The starting design is a 123-residue nanobody modelled against an S-protein homolog from Linum. All structures and binding outcomes here are computed, and none is measured.

Target sequence: MAAVHKNLLPAVVLATALIVMAHPSTQKTIQITNKLSSKILIVHCGCQHVDLGGRTVEIDANYEWSFVPDTFGWSVFRCNLTVEDKRLSLVTFDKAKYHKELNFNYWVVYDDGVYGTDSIGIGERFIGGWK

Starting binder: QVQLQESGGGLVQAGGSLRLSCTTSGLANLRYTLSWFRQAPGEEREFVGAIRGSNGRIDYADSVKGRFTISRDNAKNTFYLQMNSLKTEDTAVYYCAALVIYTSGSITLPAYWGQGTQVTVSS

The two are predicted to dock like this:
């Protein structure tokens, strides 16, 4: 304890503290939750700069990602949702609409389609159905 | 750790050319996109162009298409911005950035930034 404290740790802590004070503060997390009654959800999201890849999402599990909207030129994230043969295309983030419309961080997939909300299970708004 | 270091900035006359370099380290076995951004005084940071690490796809901002070229030397871990037909409005600090994709658990997209290199285009 005492030997480690003497020289390197204080300098590292000071540098770390300065970096922490510059920490990005506007990180956004977007989550898609599978609330289907009996099926696996396949989610594939991306944007101009990034393909996040496809994932299977088990019942009650989440697909989520985090990014900083204002620092990297993000414009639109799109997600393709698949349940067996049924599909739904969803815009989960659009910077042009970010401050003007409902800005859902949470998207919930039920048997009839996808809902957006600020609190899962409360105030969920129907967004679109399967095609 | 992911580290990025730009070089090649300087003073150049309008109509001239500069080549910026970005040396990268710590990206082995990661999924990422390498990008150039620029920031003029009093303005927001502006996208210039990017190359995807996985397939080499290159995208440019409309303001630089036809004048700027992105290229990459994987053996040297170096990412380039060739700037031709420079204009005074290209004056800015140019940043190299890596957008890394971590897919263990929740997907996170941290960006790592170089310190920037000044490009000044005089008339």
């Amino acid at each position: 304890m005492a030997a480690v404290h003497k020289n390197l740790l204080p300098a590292v802590v000071l540098a770390t503290a300065l970096i922490v004070m510059a920490h990005p503060s506007t990180q956004k997390t977007i989550q898609i939750t599978n609330k289907l009654s009996s099926k696996i959800l396949i989610v594939h999201c991306g944007c101009q700069h990034v393909d996040l890849g496809g994932r299977t999402v088990e019942i009650d599990a989440n697909y989520e990602w985090s990014f900083v909207p204002d620092t990297f030129g993000w414009s639109v994230f799109r997600c393709n949702l698949t349940v067996e043969d049924k599909r739904l295309s969803l815009v989960t983030f659009d910077k042009a609409k970010y401050h003007k419309e409902l800005n859902f961080n949470y998207w919930v997939v039920y048997d009839d389609g996808v809902y957006g909300t600020d609190s899962i299970g409360i105030g969920e708004r129907f967004i679109g159905g399967w095609k | 750790q992911v580290q990025l270091q730009e070089s090649g900035g300087g003073l150049v006359q309008a109509g001239g050319s500069l080549r910026l370099s970005c040396t990268t380290s710590g990206l082995a076995n990661l999924r990422y996109t390498l990008s150039w951004f620029r920031q003029a005084p009093g303005e927001e940071r502006e996208f210039v162009g990017a190359i995807r690490g996985s397939n080499g796809r290159i995208d440019y901002a409309d303001s630089v298409k036809g004048r700027f070229t992105i290229s990459r030397d994987n053996a040297k871990n170096t990412f380039y911005l060739q700037m031709n037909s420079l204009k005074t409005e290209d004056t800015a600090v140019y940043y190299c950035a890596a957008l890394v994709i971590y897919t263990s658990g929740s997907i996170t997209l941290p960006a790592y930034w170089g310190q920037g290199t000044q490009v000044t285009v005089s008339s």

Numbering runs sequentially along each chain, with no antibody scheme, and residues are the binder's unless assigned to the target.

CDR3 lies along a target strand, with I107 and L109 forming backbone hydrogen bonds to the stretch from target E64 to S66. I107 rests against target L52, R55, Y63 and W65, and L109 against target L52, W74 and F77. L99 meets target V50, F72 and W74, while framework residues F37 and W113 also lean on target F72. From CDR1 and CDR2, T33 and R52 hydrogen-bond to the backbone of target H49 and Q48, respectively.

## Candidate 1: S35R and L99S

With S35R and L99S together, predicted binding drops sharply. In the baseline, S35 in CDR1 grazes target F72, and L99 contacts target V50, F72 and W74. The candidate has no reliable pose. A bulky charge and a small polar group may both suit this hydrophobic patch poorly, but their effects cannot be separated. Neither is kept.

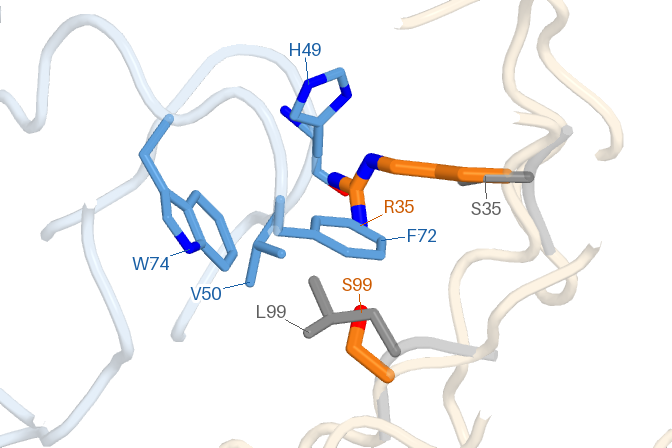
S35R and L99S laid onto the earlier pose, with old side chains gray, new ones orange, and target H49, V50, F72 and W74 blue. Each close-up shows one of several predicted models, with close polar atoms joined by dashes; the discussion ignores those that don't recur across predictions.

## Candidate 2: L99A

The predicted binding outlook for L99A alone is strongly negative. Alanine trims away most of the side chain that meets target V50, F72 and W74, and no dependable pose emerges. In this sequence context, leucine's packing appears to help hold CDR3 on the target. The starting design remains the baseline.

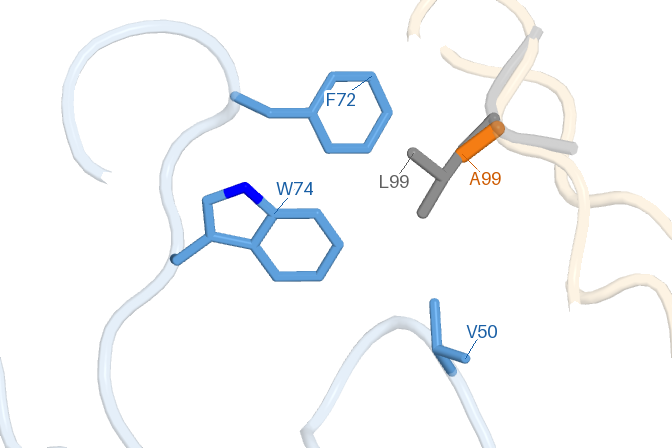
L99A laid onto the earlier pose, beside target V50, F72 and W74.

## Candidate 3: T33V

Introducing T33V into CDR1 increases predicted affinity. Threonine hydrogen-bonds to the backbone of target H49, whereas valine, similar in shape but lacking the hydroxyl, only brushes that residue. S106 also stops packing against target E64. These losses do not explain the gain, though they suggest the hydrogen bond is dispensable. T33V enters the baseline.

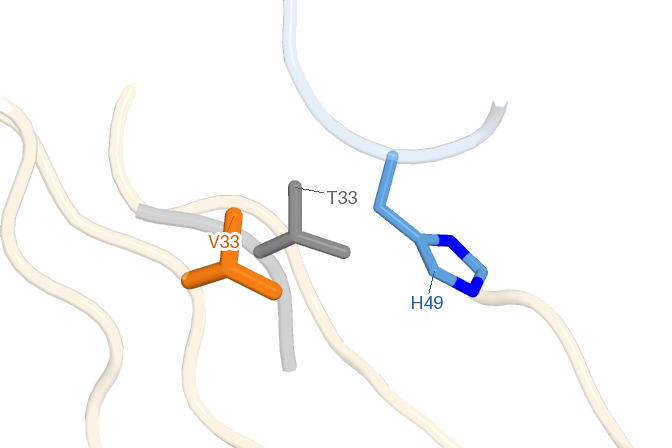
T33V next to target H49.

## Candidate 4: L99A with V33 in place

Following L99A on the new baseline, the binder is expected to hold the target far less tightly. L99 here lies against target F72 and W74, and with alanine the complex again cannot be placed with confidence. Valine at position 33 evidently does not compensate for the shorter side chain, so L99 stays.

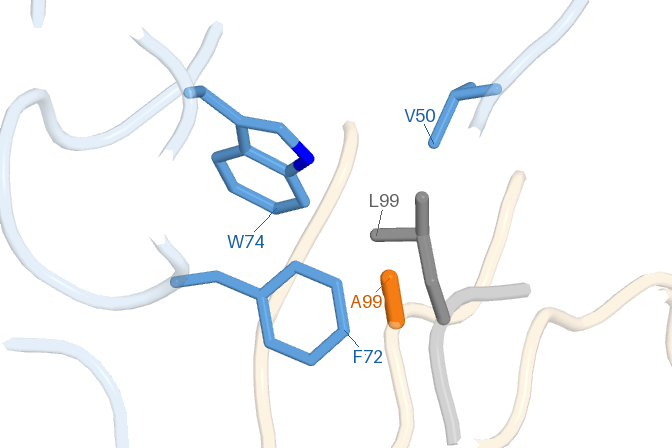
L99A with target V50, F72 and W74.

## Candidate 5: R31I and S35R

The modelled interface with R31I and S35R, both in CDR1, is much worse than the baseline's. Beforehand, R31 hydrogen-bonds to the backbone of target D51 and S35 sits against target F72; afterwards there is no trustworthy pose. Isoleucine's side chain cannot donate a hydrogen bond, and arginine may crowd the aromatic ring. S35R is shared with candidate 1, which makes it suspect without isolating it. Both changes are dropped.

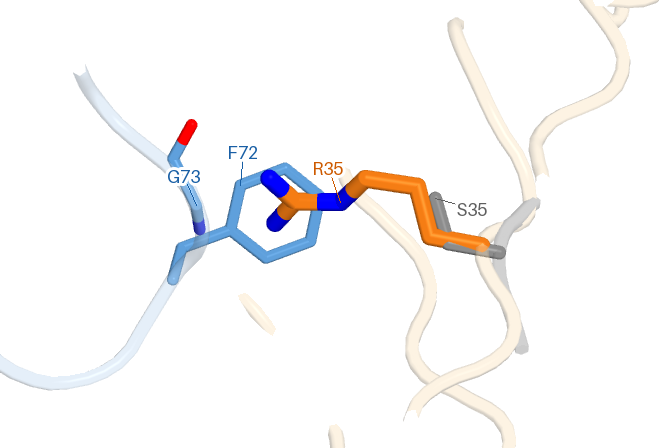
S35R laid onto the earlier pose, near target F72 and G73.

## Candidate 6: L109Q

The L109Q mutant is predicted to bind far less avidly than the baseline. L109 in CDR3 nestles among target L52, F67, W74 and F77 while its backbone pairs with target S66. Glutamine yields no reliable pose, plausibly because burying an amide among these nonpolar side chains leaves its hydrogen-bonding needs unmet. Leucine is retained.

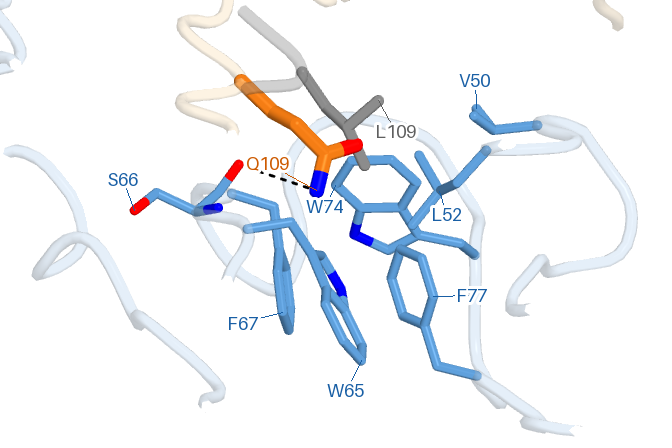
L109Q among target L52, S66, F67, W74 and F77.

## Candidate 7: L99A and P110E

With L99A and P110E combined in CDR3, modelled binding rises. A99 keeps leucine's contacts with target F72 and W74. P110 has no stable target contact and E110 only skims target W74, but neighbouring A111 now settles against that ring.

Since L99A alone fares very badly on this same baseline, P110E makes the difference in its presence. Replacing proline may let the loop rearrange around the smaller residue, although P110E by itself is untested. Both changes join T33V in the baseline.

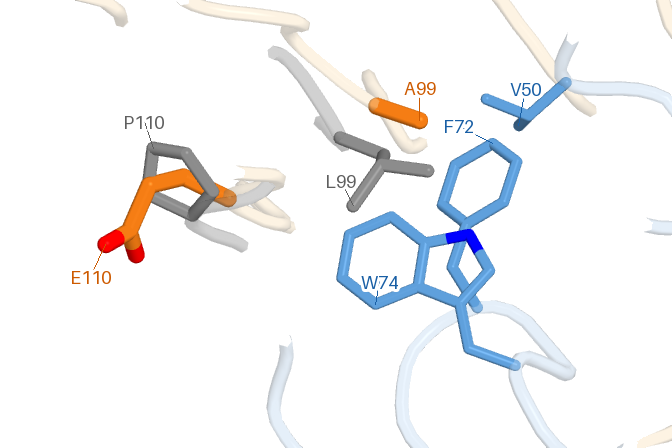
L99A and P110E with target V50, F72 and W74.

## Candidate 8: T103D

For T103D, the computed binding outlook is positive. Threonine at this CDR3 position hardly reaches target R55, whereas aspartate forms a salt bridge with it. Elsewhere, V33 gains contact with target F72, and I107 loses its packing against target R55. Pairing the arginine with an opposite charge is the likeliest source of the improvement. T103D is carried forward.

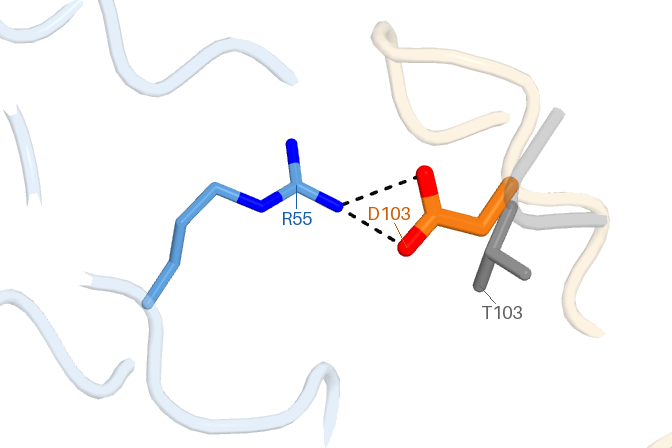
T103D beside target R55.

## Candidate 9: A98W

Introducing A98W near the start of CDR3 decreases predicted affinity. Alanine makes only glancing contact with target F72, and the much larger tryptophan does no more, although A111 picks up target T71. The contacts do not explain the decline; the added bulk may disturb the base of the loop. A98 stays.

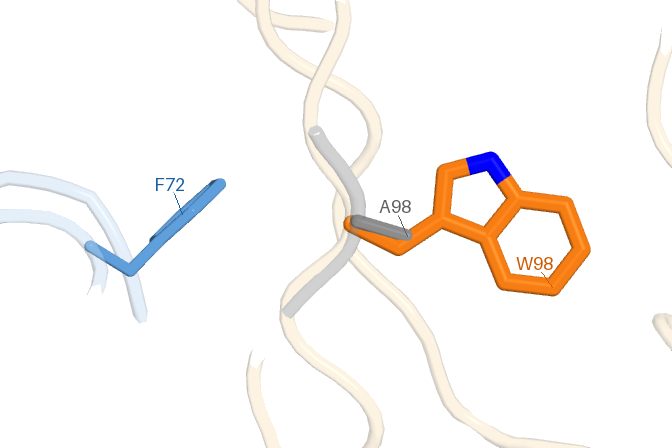
A98W near target F72.

## Candidate 10: L109I

After L109I, the binder is expected to bind less tightly. Isoleucine preserves the contacts with target L52, F67, W74 and F77 and the backbone bond to target S66, while V33 loses its packing on target F72. Hydrophobicity alone thus seems insufficient: branching closer to the backbone may fit this pocket less comfortably. The baseline keeps leucine.

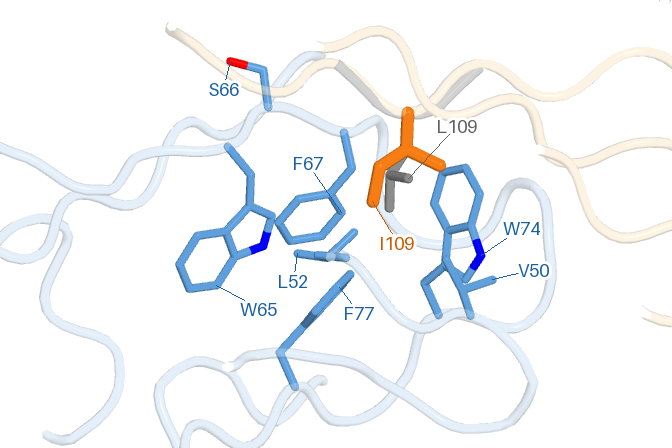
L109I among target L52, S66, F67, W74 and F77.

## Candidate 11: D59Q

The predicted interface with D59Q is about as good as the baseline's. Aspartate at this CDR2 position rests against target H49, and glutamine hydrogen-bonds to it instead. The new bond may merely replace similar bonds to water, leaving little net benefit. The change is not adopted.

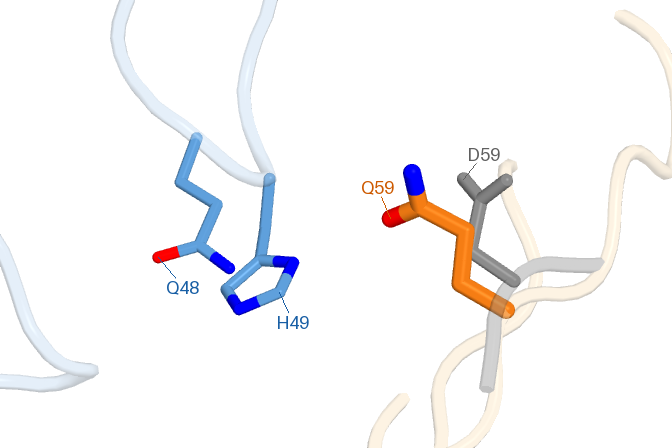
D59Q beside target Q48 and H49.

## Candidate 12: I107N

The I107N mutant should, by prediction, bind less avidly than the baseline. Isoleucine lies against target L52, Y63 and W65. Asparagine keeps the backbone bonds to target E64 and S66 and adds a hydrogen bond to target Y63, but packs only against target W65. S106 also loses its hydrogen bond to target E64. The new polar contact apparently does not repay these losses, and I107 remains.

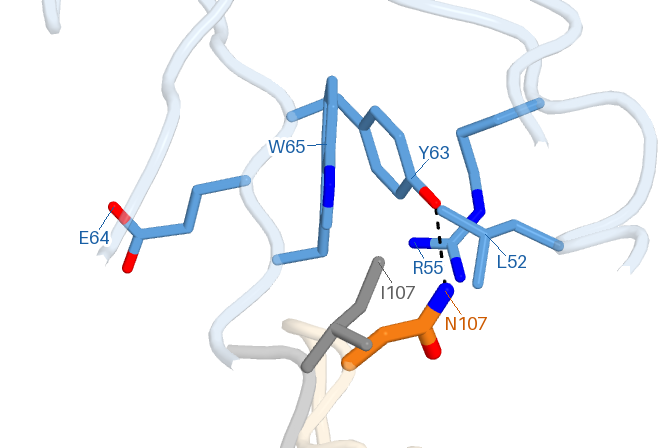
I107N, with the old binder laid onto the new pose, among target L52, R55, Y63, E64 and W65.

## Candidate 13: A99L and A111P

With A99L and A111P in CDR3, computed binding falls. The restored leucine reaches target V50 as well as F72 and W74, but proline at 111 keeps only target F72, giving up target W74. F47 and R52 gain contacts with target Q48, while V33 and S35 lose their packing on target F72, and I107 on target Y63.

The pattern suggests a shift in how the binder sits, which cannot be assigned to either change alone. Neither is kept.

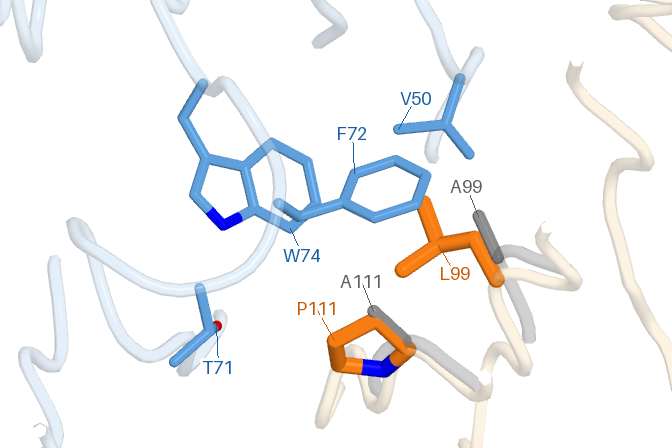
A99L and A111P with target V50, T71, F72 and W74.

## Candidate 14: L109N

The modelled binding outlook for L109N is strongly negative. Leucine fills the space among target L52, F67, W74 and F77, whereas the asparagine candidate finds no convincing pose. Asparagine branches at the same point as leucine, so this result, like that for glutamine, points to polarity as the likely problem. The baseline is unchanged.

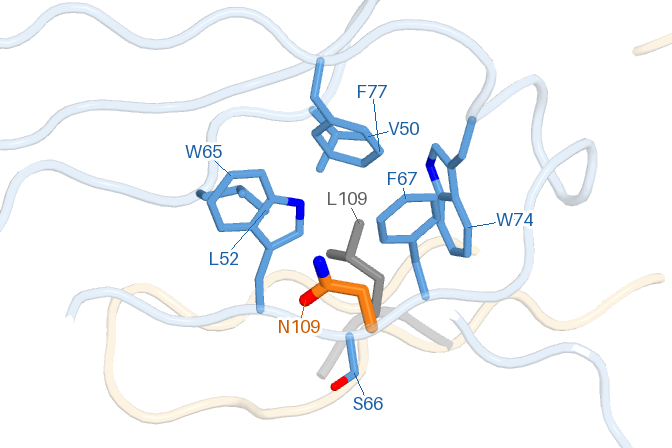
L109N laid onto the earlier pose, among target L52, S66, F67, W74 and F77.

## Candidate 15: G53Q

Introducing G53Q into CDR2 leaves predicted affinity roughly unchanged. Neither glycine nor glutamine makes a lasting contact with the target, so the position seems to have room for a side chain but no partner for this one. The baseline retains glycine.

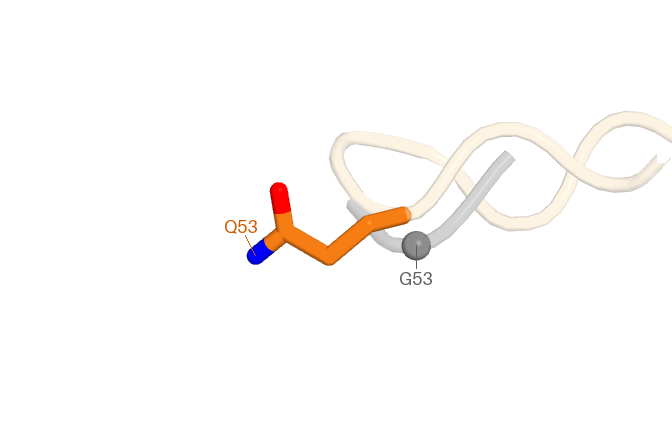
G53Q in the binder, with no target residue close enough to be drawn.

## Candidate 16: G105E and I107L

Following G105E and I107L in CDR3, the binder is expected to hold the target less tightly. The backbone of G105 hydrogen-bonds to target R55, but E105 has no persistent target contact despite its complementary charge. L107 reproduces isoleucine's packing on target L52, Y63 and W65 and its backbone pairing, while V33 loses its packing on target F72.

Glycine may permit a turn that glutamate disfavors, or leucine may fit less well; this pair cannot distinguish the two. Both changes are set aside.

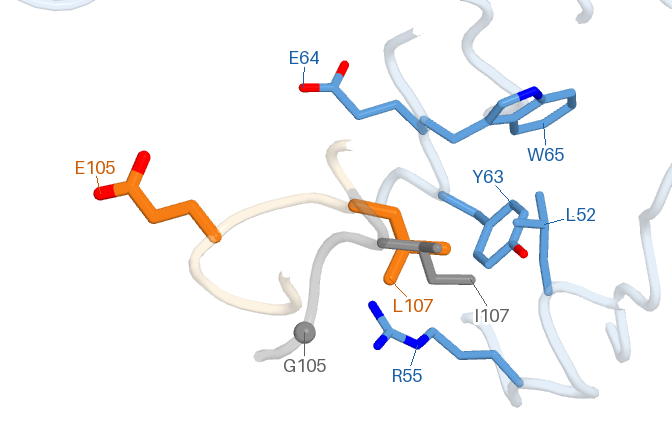
G105E and I107L with target L52, R55, Y63, E64 and W65.

## The final design

The best design is candidate 8, carrying T33V, L99A, T103D and P110E. It is predicted to bind far better than the starting design, with moderate confidence in the modelled interface.

Final binder: QVQLQESGGGLVQAGGSLRLSCTTSGLANLRYVLSWFRQAPGEEREFVGAIRGSNGRIDYADSVKGRFTISRDNAKNTFYLQMNSLKTEDTAVYYCAAAVIYDSGSITLEAYWGQGTQVTVSS

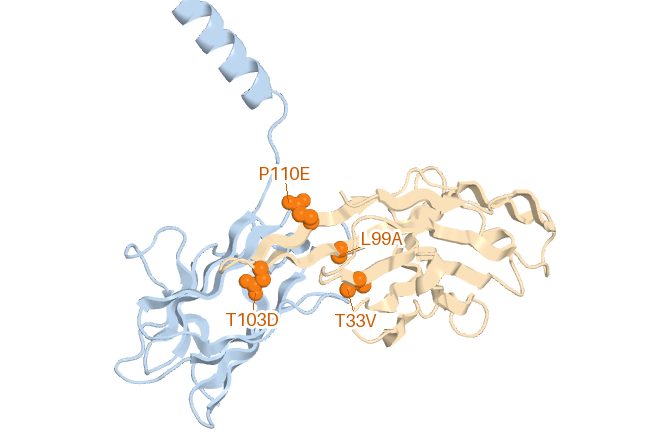
The whole final complex, with the target pale blue, the binder pale orange, and side chains that differ from the start as orange spheres.

## What the target wants

The predictions favor a CDR3 that pairs its backbone with target E64 and S66 and anchors that pairing with hydrophobic side chains. Position 109 does best with leucine against target L52, F67, W74 and F77: isoleucine is worse, and polar amides far worse. At 107, isoleucine against target L52, Y63 and W65 is preferred to asparagine. Target R55 is best served by aspartate at 103, with glycine the safer choice at 105.

Around target F72, the favored surface combines compact residues, V33, S35, A97, A99 and A111, with framework aromatics F37 and W113. A99 and A111 also cover target W74. Alanine at 99 is favored only alongside P110E, so those changes belong together. The predictions argue against tryptophan at 98 and, less directly because they appear only in pairs, arginine at 35 and proline at 111. Glutamine at binder position 53 or 59 is tolerated but offers no predicted gain.